The target is 7,8-dihydroneopterin aldolase, a folate biosynthesis enzyme, from an unclassified Bacillota bacterium. The site spans two helices and their adjoining loops, mixing charged and hydrophobic side chains. The binder is a nanobody, numbered sequentially along its chain. All structures and outcomes here are computed predictions, and real binding may differ.

Target sequence: MDKIAINNISVFGYHGVLPSEQELGQEFQVSLVLGVDLSGLENDRLESVLDYRLAVDAVREIIQGSRCFLLETLAQRIARRLLSFPELQEVTVKVGKPHPPLPGVRGGVFVEIFRRQGEGLPCPEQLT

Starting nanobody: EVQLVESGGGTVQPGGSLRLSCEVSGTFFRILDMGWDRQAPGKQRELVATINRKDNTIYADSVKGRFAISRDKDKNTVYLEMNNLKPEDTAVYYCDVFYLDFISGRGKESWGQGTQVTVSS

Predicted starting complex, target first:
Amino acid sequence: MDKIAINNISVFGYHGVLPSEQELGQEFQVSLVLGVDLSGLENDRLESVLDYRLAVDAVREIIQGSRCFLLETLAQRIARRLLSFPELQEVTVKVGKPHPPLPGVRGGVFVEIFRRQGEGLPCPEQLT
Amino acid sequence: EVQLVESGGGTVQPGGSLRLSCEVSGTFFRILDMGWDRQAPGKQRELVATINRKDNTIYADSVKGRFAISRDKDKNTVYLEMNNLKPEDTAVYYCDVFYLDFISGRGKESWGQGTQVTVSS
């Protein structure tokens, strides 16, 4: 499985359960590993491959969009949005708060999830 | 820039049905993914359903088997068929789109103003 890694996308957002998080916001960091098939590349054409710039844009839009209480929810929204790209076969999403308002937590709080195409919930008569 | 127009909301009795629709209009864009979120009073906005450009769908567990998302590619329109509605489905429903904006070259997200769905006897 060929992979594209996009590391340490930094986006300011207002996610969290604490009032200080919701009012003041904080930095969020997102790292992605995109599972793709790069063997079909021909003629250096953008329309024939995954445009990873859209993946970065999707992360920014989600972090800057509707607030979530949990990092797990945020990670799942990012993964679901990225799997809407037909070229993407699987994704690892790591999202976290490098400087959370938690006493004694010096390395941040991060959630990492893995999702694959076809691992979504079943739907009768779904076409793929 | 795109604009989203939602319709189809309203008040129904438990067990009833509604069909929401959302038309995306504008110039110089391409839709990548469409969907529906909802927000009940005092609750977080939650994902309801999404559909991508290959017609793959994802549903929240709470609506699976009762709701169906579909789209009309030619009209840039997404639909949500809501059946066997329950009081817990009462919320403002928002259409959501992720699209490529050809002017900026960027992926962008837009959502509508929302349409109220109320399930009460």
């Amino acid at each position: 499985m060929d992979k594209i890694a996009i590391n340490n996308i930094s986006v300011f957002g207002y996610h969290g359960v604490l009032p200080s998080e919701q009012e003041l916001g904080q930095e969020f960091q997102v790292s992605l590993v995109l599972g793709v098939d790069l063997s079909g590349l021909e003629n250096d054409r953008l329309e024939s491959v995954l445009d990873y710039r859209l993946a970065v844009d999707a992360v920014r839009e989600i972090i800057q969009g509707s607030r979530c209480f949990l990092l797990e929810t945020l990670a799942q929204r990012i993964a679901r949005r990225l799997l809407s790209f037909p070229e993407l076969q699987e994704v690892t999403v790591k999202v976290g708060k490098p400087h959370p308002p938690l006493p004694g937590v010096r390395g941040g709080v991060f959630v990492e999830i893995f999702r694959r195409q076809g691992e979504g919930l079943p739907c009768p008569e779904q076409l793929t | 820039e795109v604009q989203l127009v939602e319709s189809g909301g309203g008040t129904v009795q438990p067990g009833g049905s509604l069909r929401l629709s959302c038309e995306v209009s504008g110039t110089f864009f391409r839709i990548l993914d469409m969907g529906w979120d909802r927000q009940a009073p005092g609750k977080q906005r939650e994902l309801v359903a999404t559909i991508n450009r290959k017609d793959n769908t994802i549903y929240a567990d709470s609506v699976k088997g009762r709701f169906a998302i579909s789209r009309d590619k030619d009209k840039n329109t997404v639909y949500l068929e809501m059946n066997n509605l329950k009081p817990e489905d009462t919320a403002v429903y928002y259409c959501d789109v992720f699209y490529l904006d050809f002017i900026s070259g960027r992926g962008k997200e837009s959502w509508g103003q929302g349409t109220q769905v109320t399930v009460s006897s």

## Candidate 1

R53Y+I58W, both in CDR2, improves predicted engagement over the starting design. Y53 still packs on target P86 but gives up arginine's salt bridge to E87. W58 lies against target R80, as isoleucine did. Aromatic faces suit proline and arginine, which may explain the gain, though the pose also shifts. Both mutations carry forward.

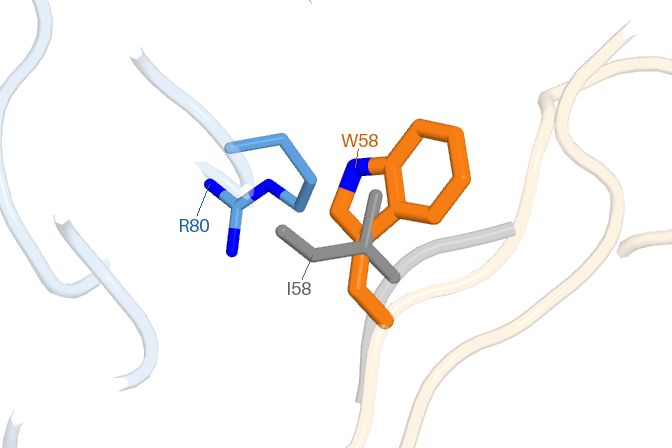
I58W beside target R80, with the old side chain gray, the new one orange and target residues blue. These views use one predicted model apiece and draw its polar contacts as dashes; the description keeps to bonds found in a majority of the models.

## Candidate 2

The CDR3 change L100I+E109Y seems to do little to predicted binding, and is not kept. I100 packs on target L54, which leucine only grazed. Y109 trades a salt bridge with target R81 for a hydrogen bond and adds packing on A58 and I62. Binder L32 and F98 lose contacts with target L54 and R81 respectively, perhaps cancelling the gains.

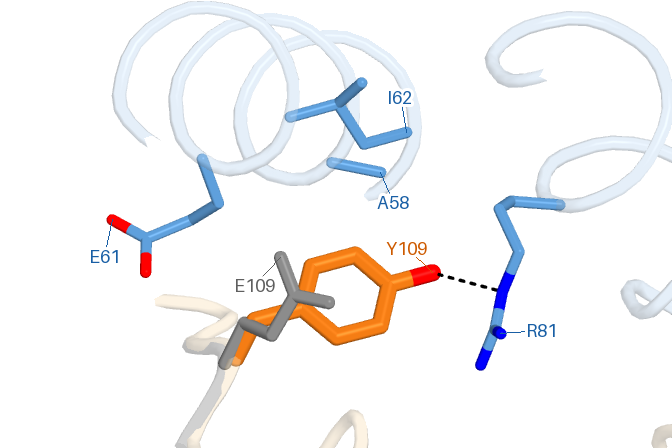
E109Y with target A58, E61, I62 and R81.

## Candidate 3

Once F98H+E109A is introduced, the predicted interaction weakens sharply, and no reliable pose emerges. In CDR3, F98 had packed between the helices near target A58 and F85, while E109 paired with R81. Polar histidine may fit that hydrophobic patch poorly, and alanine cannot form the salt bridge.

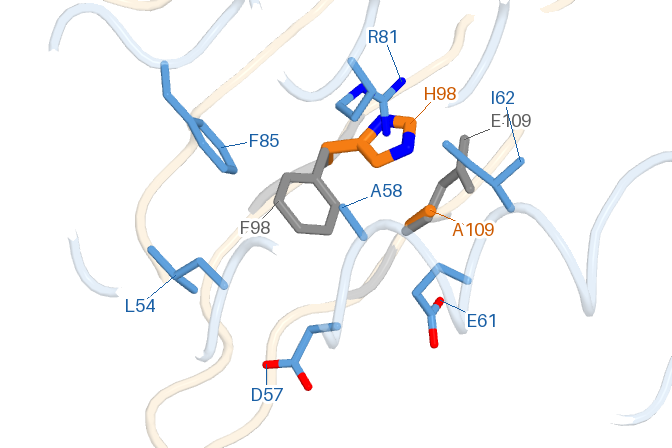
F98H+E109A laid onto the earlier pose, with target A58, E61, R81 and F85.

## Candidate 4

Y53K+W58N renders the binder much less potent in the prediction. Neither replacement holds a steady contact, so the packing on target P86 and R80 from these positions disappears. Flexible lysine and small, polar asparagine are probably poor substitutes for flat rings.

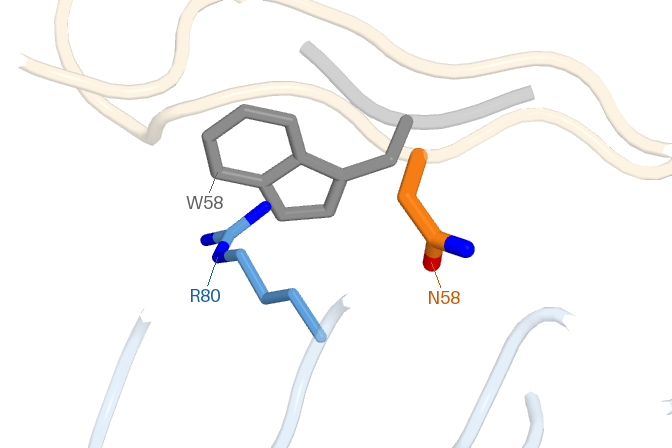
W58N beside target R80.

## Candidate 5

With L32V+L100E, the binder is expected to bind far less readily. The pose shifts, and the shorter V32 in CDR1 packs on target F85 instead of L54. E100 loses even leucine's marginal touch on target L54, whose hydrocarbon side chain offers a carboxylate nothing to pair with.

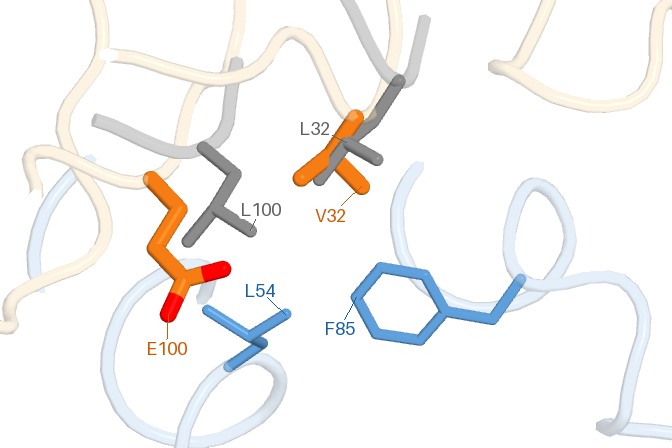
L32V+L100E with target L54 and F85.

## Candidate 6

F28G+E109L improves predicted engagement over the best design so far, and both mutations carry forward. Position 28 in CDR1 has no steady contact before or after. L109 keeps the packing and backbone hydrogen bond to target E61, shedding a like-charge pairing with it along with the R81 salt bridge. Relieved repulsion may help, but the contacts leave the gain uncertain, since binder F98 also loses packing on target D57 and R81.

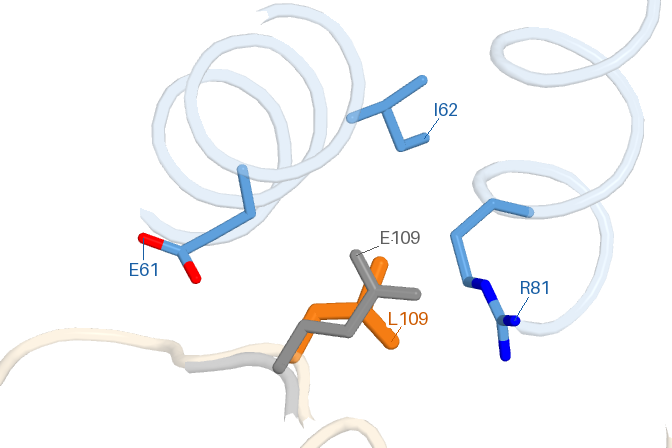
E109L with target E61, I62 and R81.

## Candidate 7

The D33R+Y53F change seems to hurt predicted binding badly. In CDR1, R33 still hydrogen-bonds to target S84, but puts a positive charge beside R81 where aspartate made a salt bridge. The pose shifts, and F53 loses tyrosine's contact with target P86. Repulsion is a plausible cause, though the missing hydroxyl could also matter.

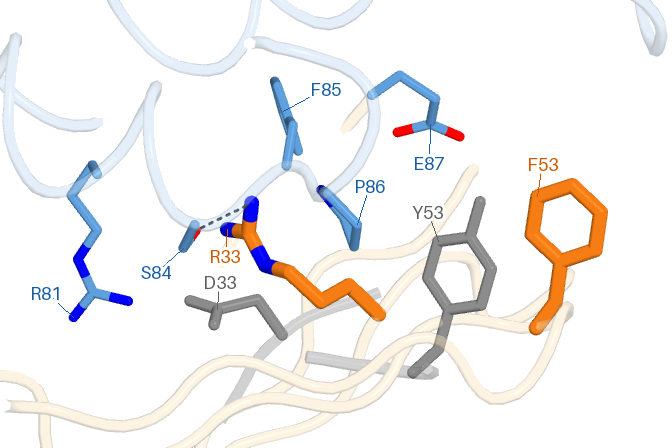
D33R+Y53F with target R81, S84, P86 and E87.

## Candidate 8

Once F98W+L109G is introduced, the modelled interaction becomes much weaker. W98 adds target R81 and S84 to its contacts, while G109 scarcely reaches E61. The pose shifts, breaking the links from binder L32, D33 and N52 to target L54, R81 and S84. The larger ring may displace the binder, or glycine may loosen CDR3.

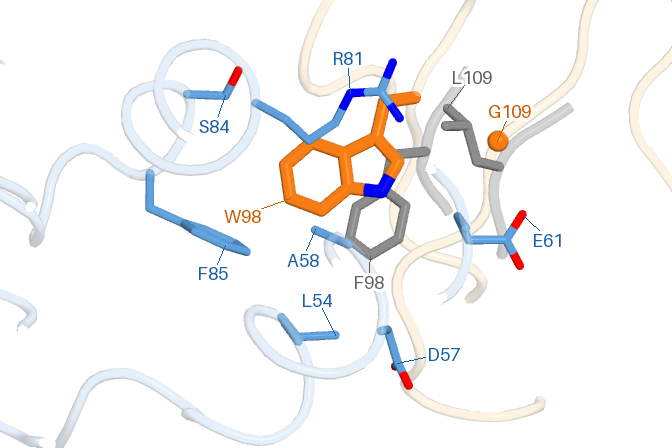
F98W+L109G with target A58, E61, R81, S84 and F85.

## Candidate 9

F98H+L100W leaves the binder far less potent in the prediction, without a dependable pose. F98 had packed on target A58 and F85, and L100 just brushed L54. Histidine at 98 again accompanies a large loss, suggesting a need for a nonpolar side chain, although the bulk of W100 may contribute.

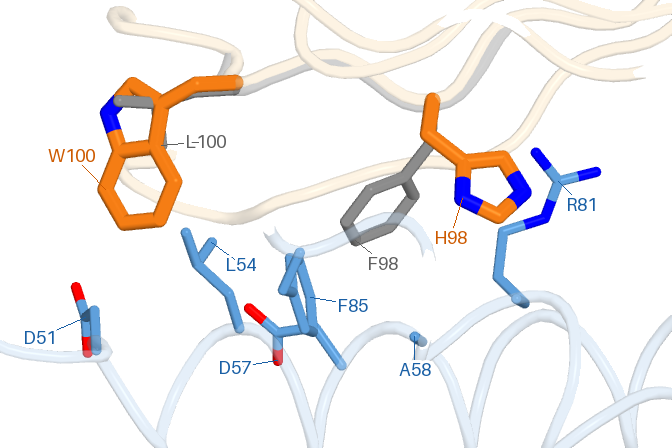
F98H+L100W laid onto the earlier pose, with target L54, A58 and F85.

## Candidate 10

Carrying Y53S+G107E, the binder is predicted to bind much less readily and cannot be placed with confidence. Serine removes the ring that rested on target P86. G107 in CDR3 had made a backbone hydrogen bond to target D57, so glutamate would add both bulk and negative charge near an acid.

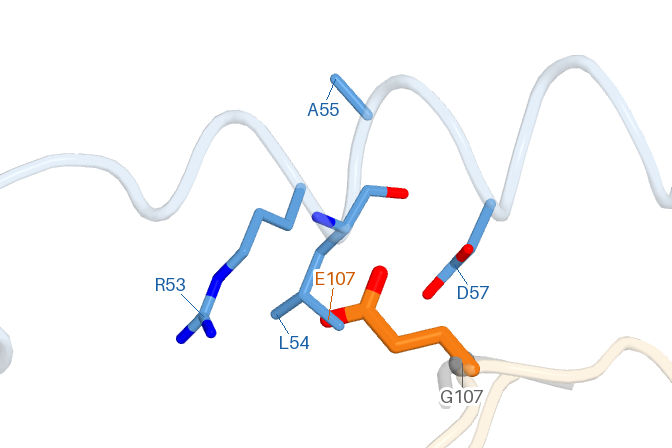
G107E laid onto the earlier pose, with target R53, L54, A55 and D57.

## Candidate 11

D33L+K54R gives predicted engagement comparable to the best design so far, and is not kept. L33 exchanges its polar bonds to target R81 and S84 for packing on S84 and F85. In CDR2, R54 stays on target P86 and gains a salt bridge to E87, which binder Y53 now also hydrogen-bonds. These additions may offset the lost bonds.

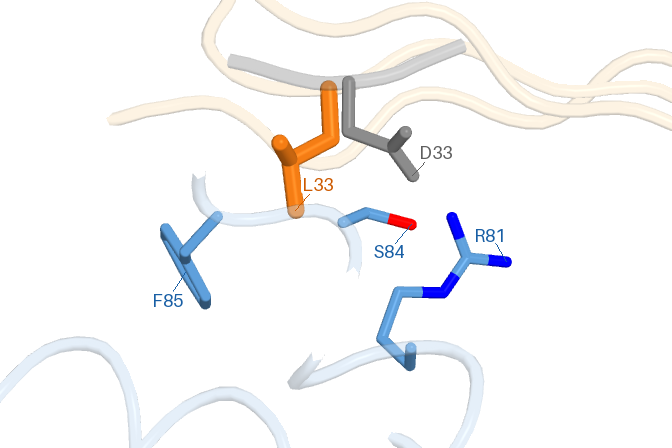
D33L with target R81, S84 and F85.

## Candidate 12

The L32T+D33E change appears very damaging to predicted binding. T32 loses leucine's packing on target L54. E33 keeps the salt bridge to target R81 but drops the hydrogen bond to S84. Preserving charge is evidently not enough, and side-chain length may matter at either position.

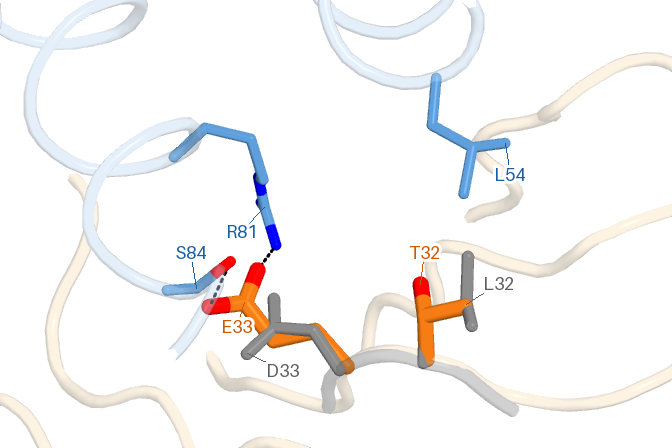
L32T+D33E with target L54, R81 and S84.

## Candidate 13

Once D33S+L109E is introduced, the predicted interaction persists about as before, and the pair is not kept. S33 retains the hydrogen bond to target S84 but has no salt bridge to R81. E109 supplies one instead, while restoring the like charge beside target E61. The trade looks roughly even.

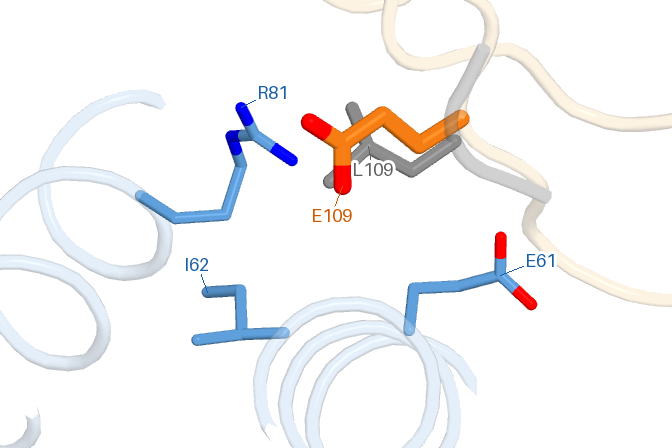
L109E with target E61, I62 and R81.

## Candidate 14

F98L+L109M renders the binder less potent in the prediction. L98 still packs on target F85 but no longer reaches A58. M109 holds onto target E61 and extends to I62 and R81, while framework Q44 loses target C68. Leucine may underfill the space that phenylalanine occupied.

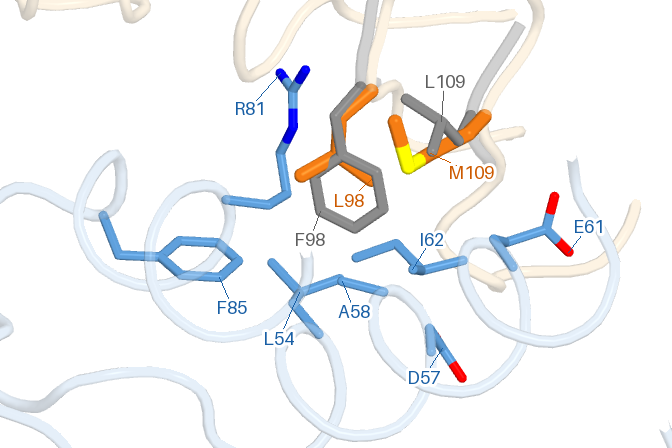
F98L+L109M with target A58, E61, I62, R81 and F85.

## Candidate 15

With N52S+G107F, the binder is expected to bind far less readily, and its pose is unresolved. N52 in CDR2 had hydrogen-bonded to the backbone of target S84, which serine may be too short to reach. Phenylalanine at 107 could crowd the close backbone approach to target D57.

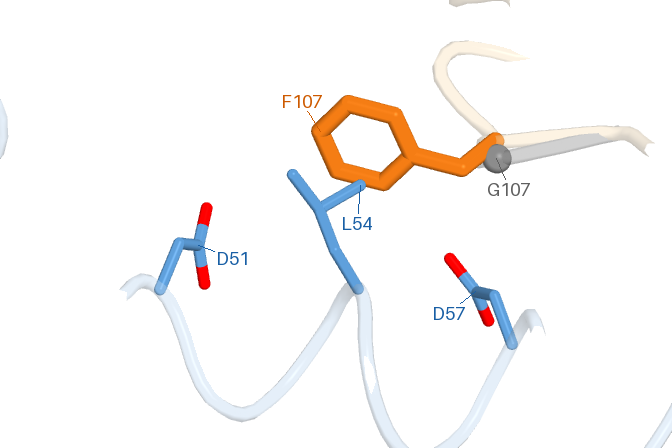
G107F laid onto the earlier pose, with target D51, L54 and D57.

## Candidate 16

N52H+L100I greatly reduces predicted engagement. H52 preserves the bond to the target S84 backbone and packs on L83 and S84. I100 packs on target L54, but the pose shifts and binder L32 loses that residue. The same exchange at L54 was tolerated in candidate 2, so histidine's bulk is the likelier, though unproven, cause.

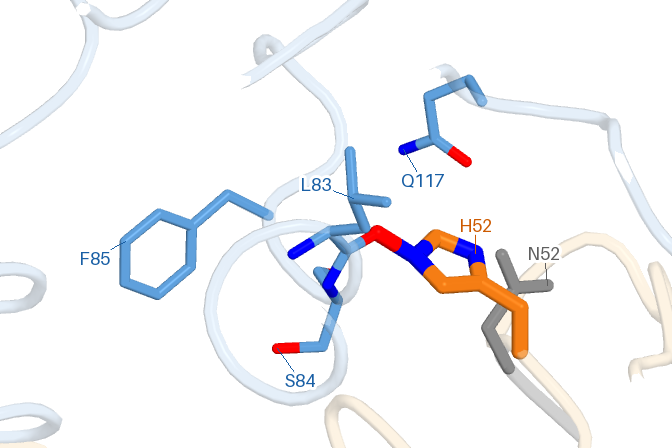
N52H with the old binder laid onto the new pose, near target L83, S84 and F85.

## Candidate 17

The D33S+Y59G change seems to help predicted binding, and both mutations are kept. S33 hydrogen-bonds to target R81 and S84, replacing the salt bridge with a neutral bond. In CDR2, Y59 had no steady contact, and G59 only skims target L121. Nearby, binder T57 now packs on L121 and hydrogen-bonds to its backbone, while N52 gains packing on target P86. Removing the tyrosine may let the target's C-terminal segment approach, though neither mutation is tested alone.

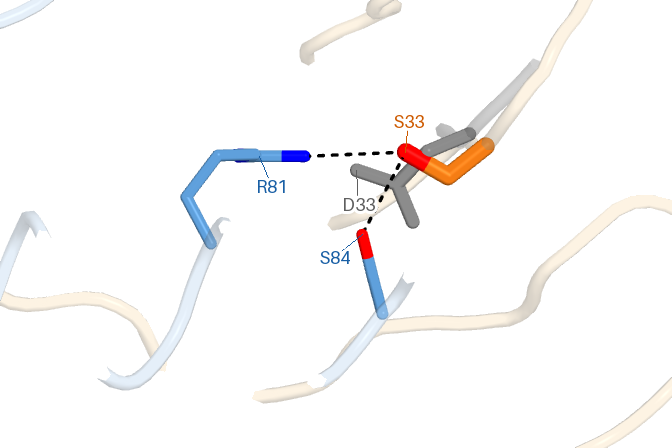
D33S with target R81 and S84.

## The resulting design

Candidate 17 is the best overall, combining F28G+D33S+R53Y+I58W+Y59G+E109L. It is predicted to bind far better than the start, with a confidently modelled interface.

Final sequence: EVQLVESGGGTVQPGGSLRLSCEVSGTGFRILSMGWDRQAPGKQRELVATINYKDNTWGADSVKGRFAISRDKDKNTVYLEMNNLKPEDTAVYYCDVFYLDFISGRGKLSWGQGTQVTVSS

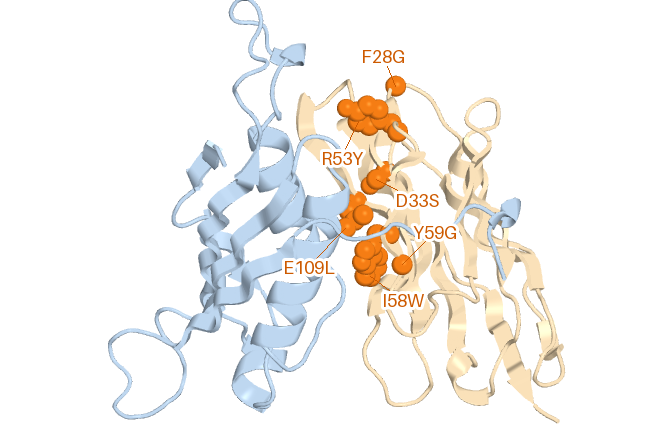
The final complex, with the target pale blue, the binder pale orange and side chains that differ from the start as orange spheres.

## What this target wants

Because the mutations come in pairs, preferences at single positions are inferences. The predictions favor hydrophobic packing around target L54, A58 and F85, supplied by binder L32 and F98. Every candidate replacing either fares worse, including those with tryptophan or leucine at 98. They also favor tyrosine at binder 53 against target P86 and E87, and tryptophan at 58 against R80.

Target R81 and S84 take compact polar partners: binder D96 makes a salt bridge to R81, S33 hydrogen-bonds to both, and N52 reaches the S84 backbone. Position 33 need not be acidic, but arginine and glutamate there accompany large predicted losses.

Along the other helix, binder 107 and 109 make backbone hydrogen bonds to target D57 and E61. The predictions favor keeping glycine at 107 and a sizeable side chain such as leucine at 109, avoiding glycine or alanine there. At the edge, glycine at binder 59 accompanies contacts with target L121 and P124. Extra contacts alone are a poor guide, as the bulkier W98 and H52 both add some in designs with shifted poses and much weaker predicted binding.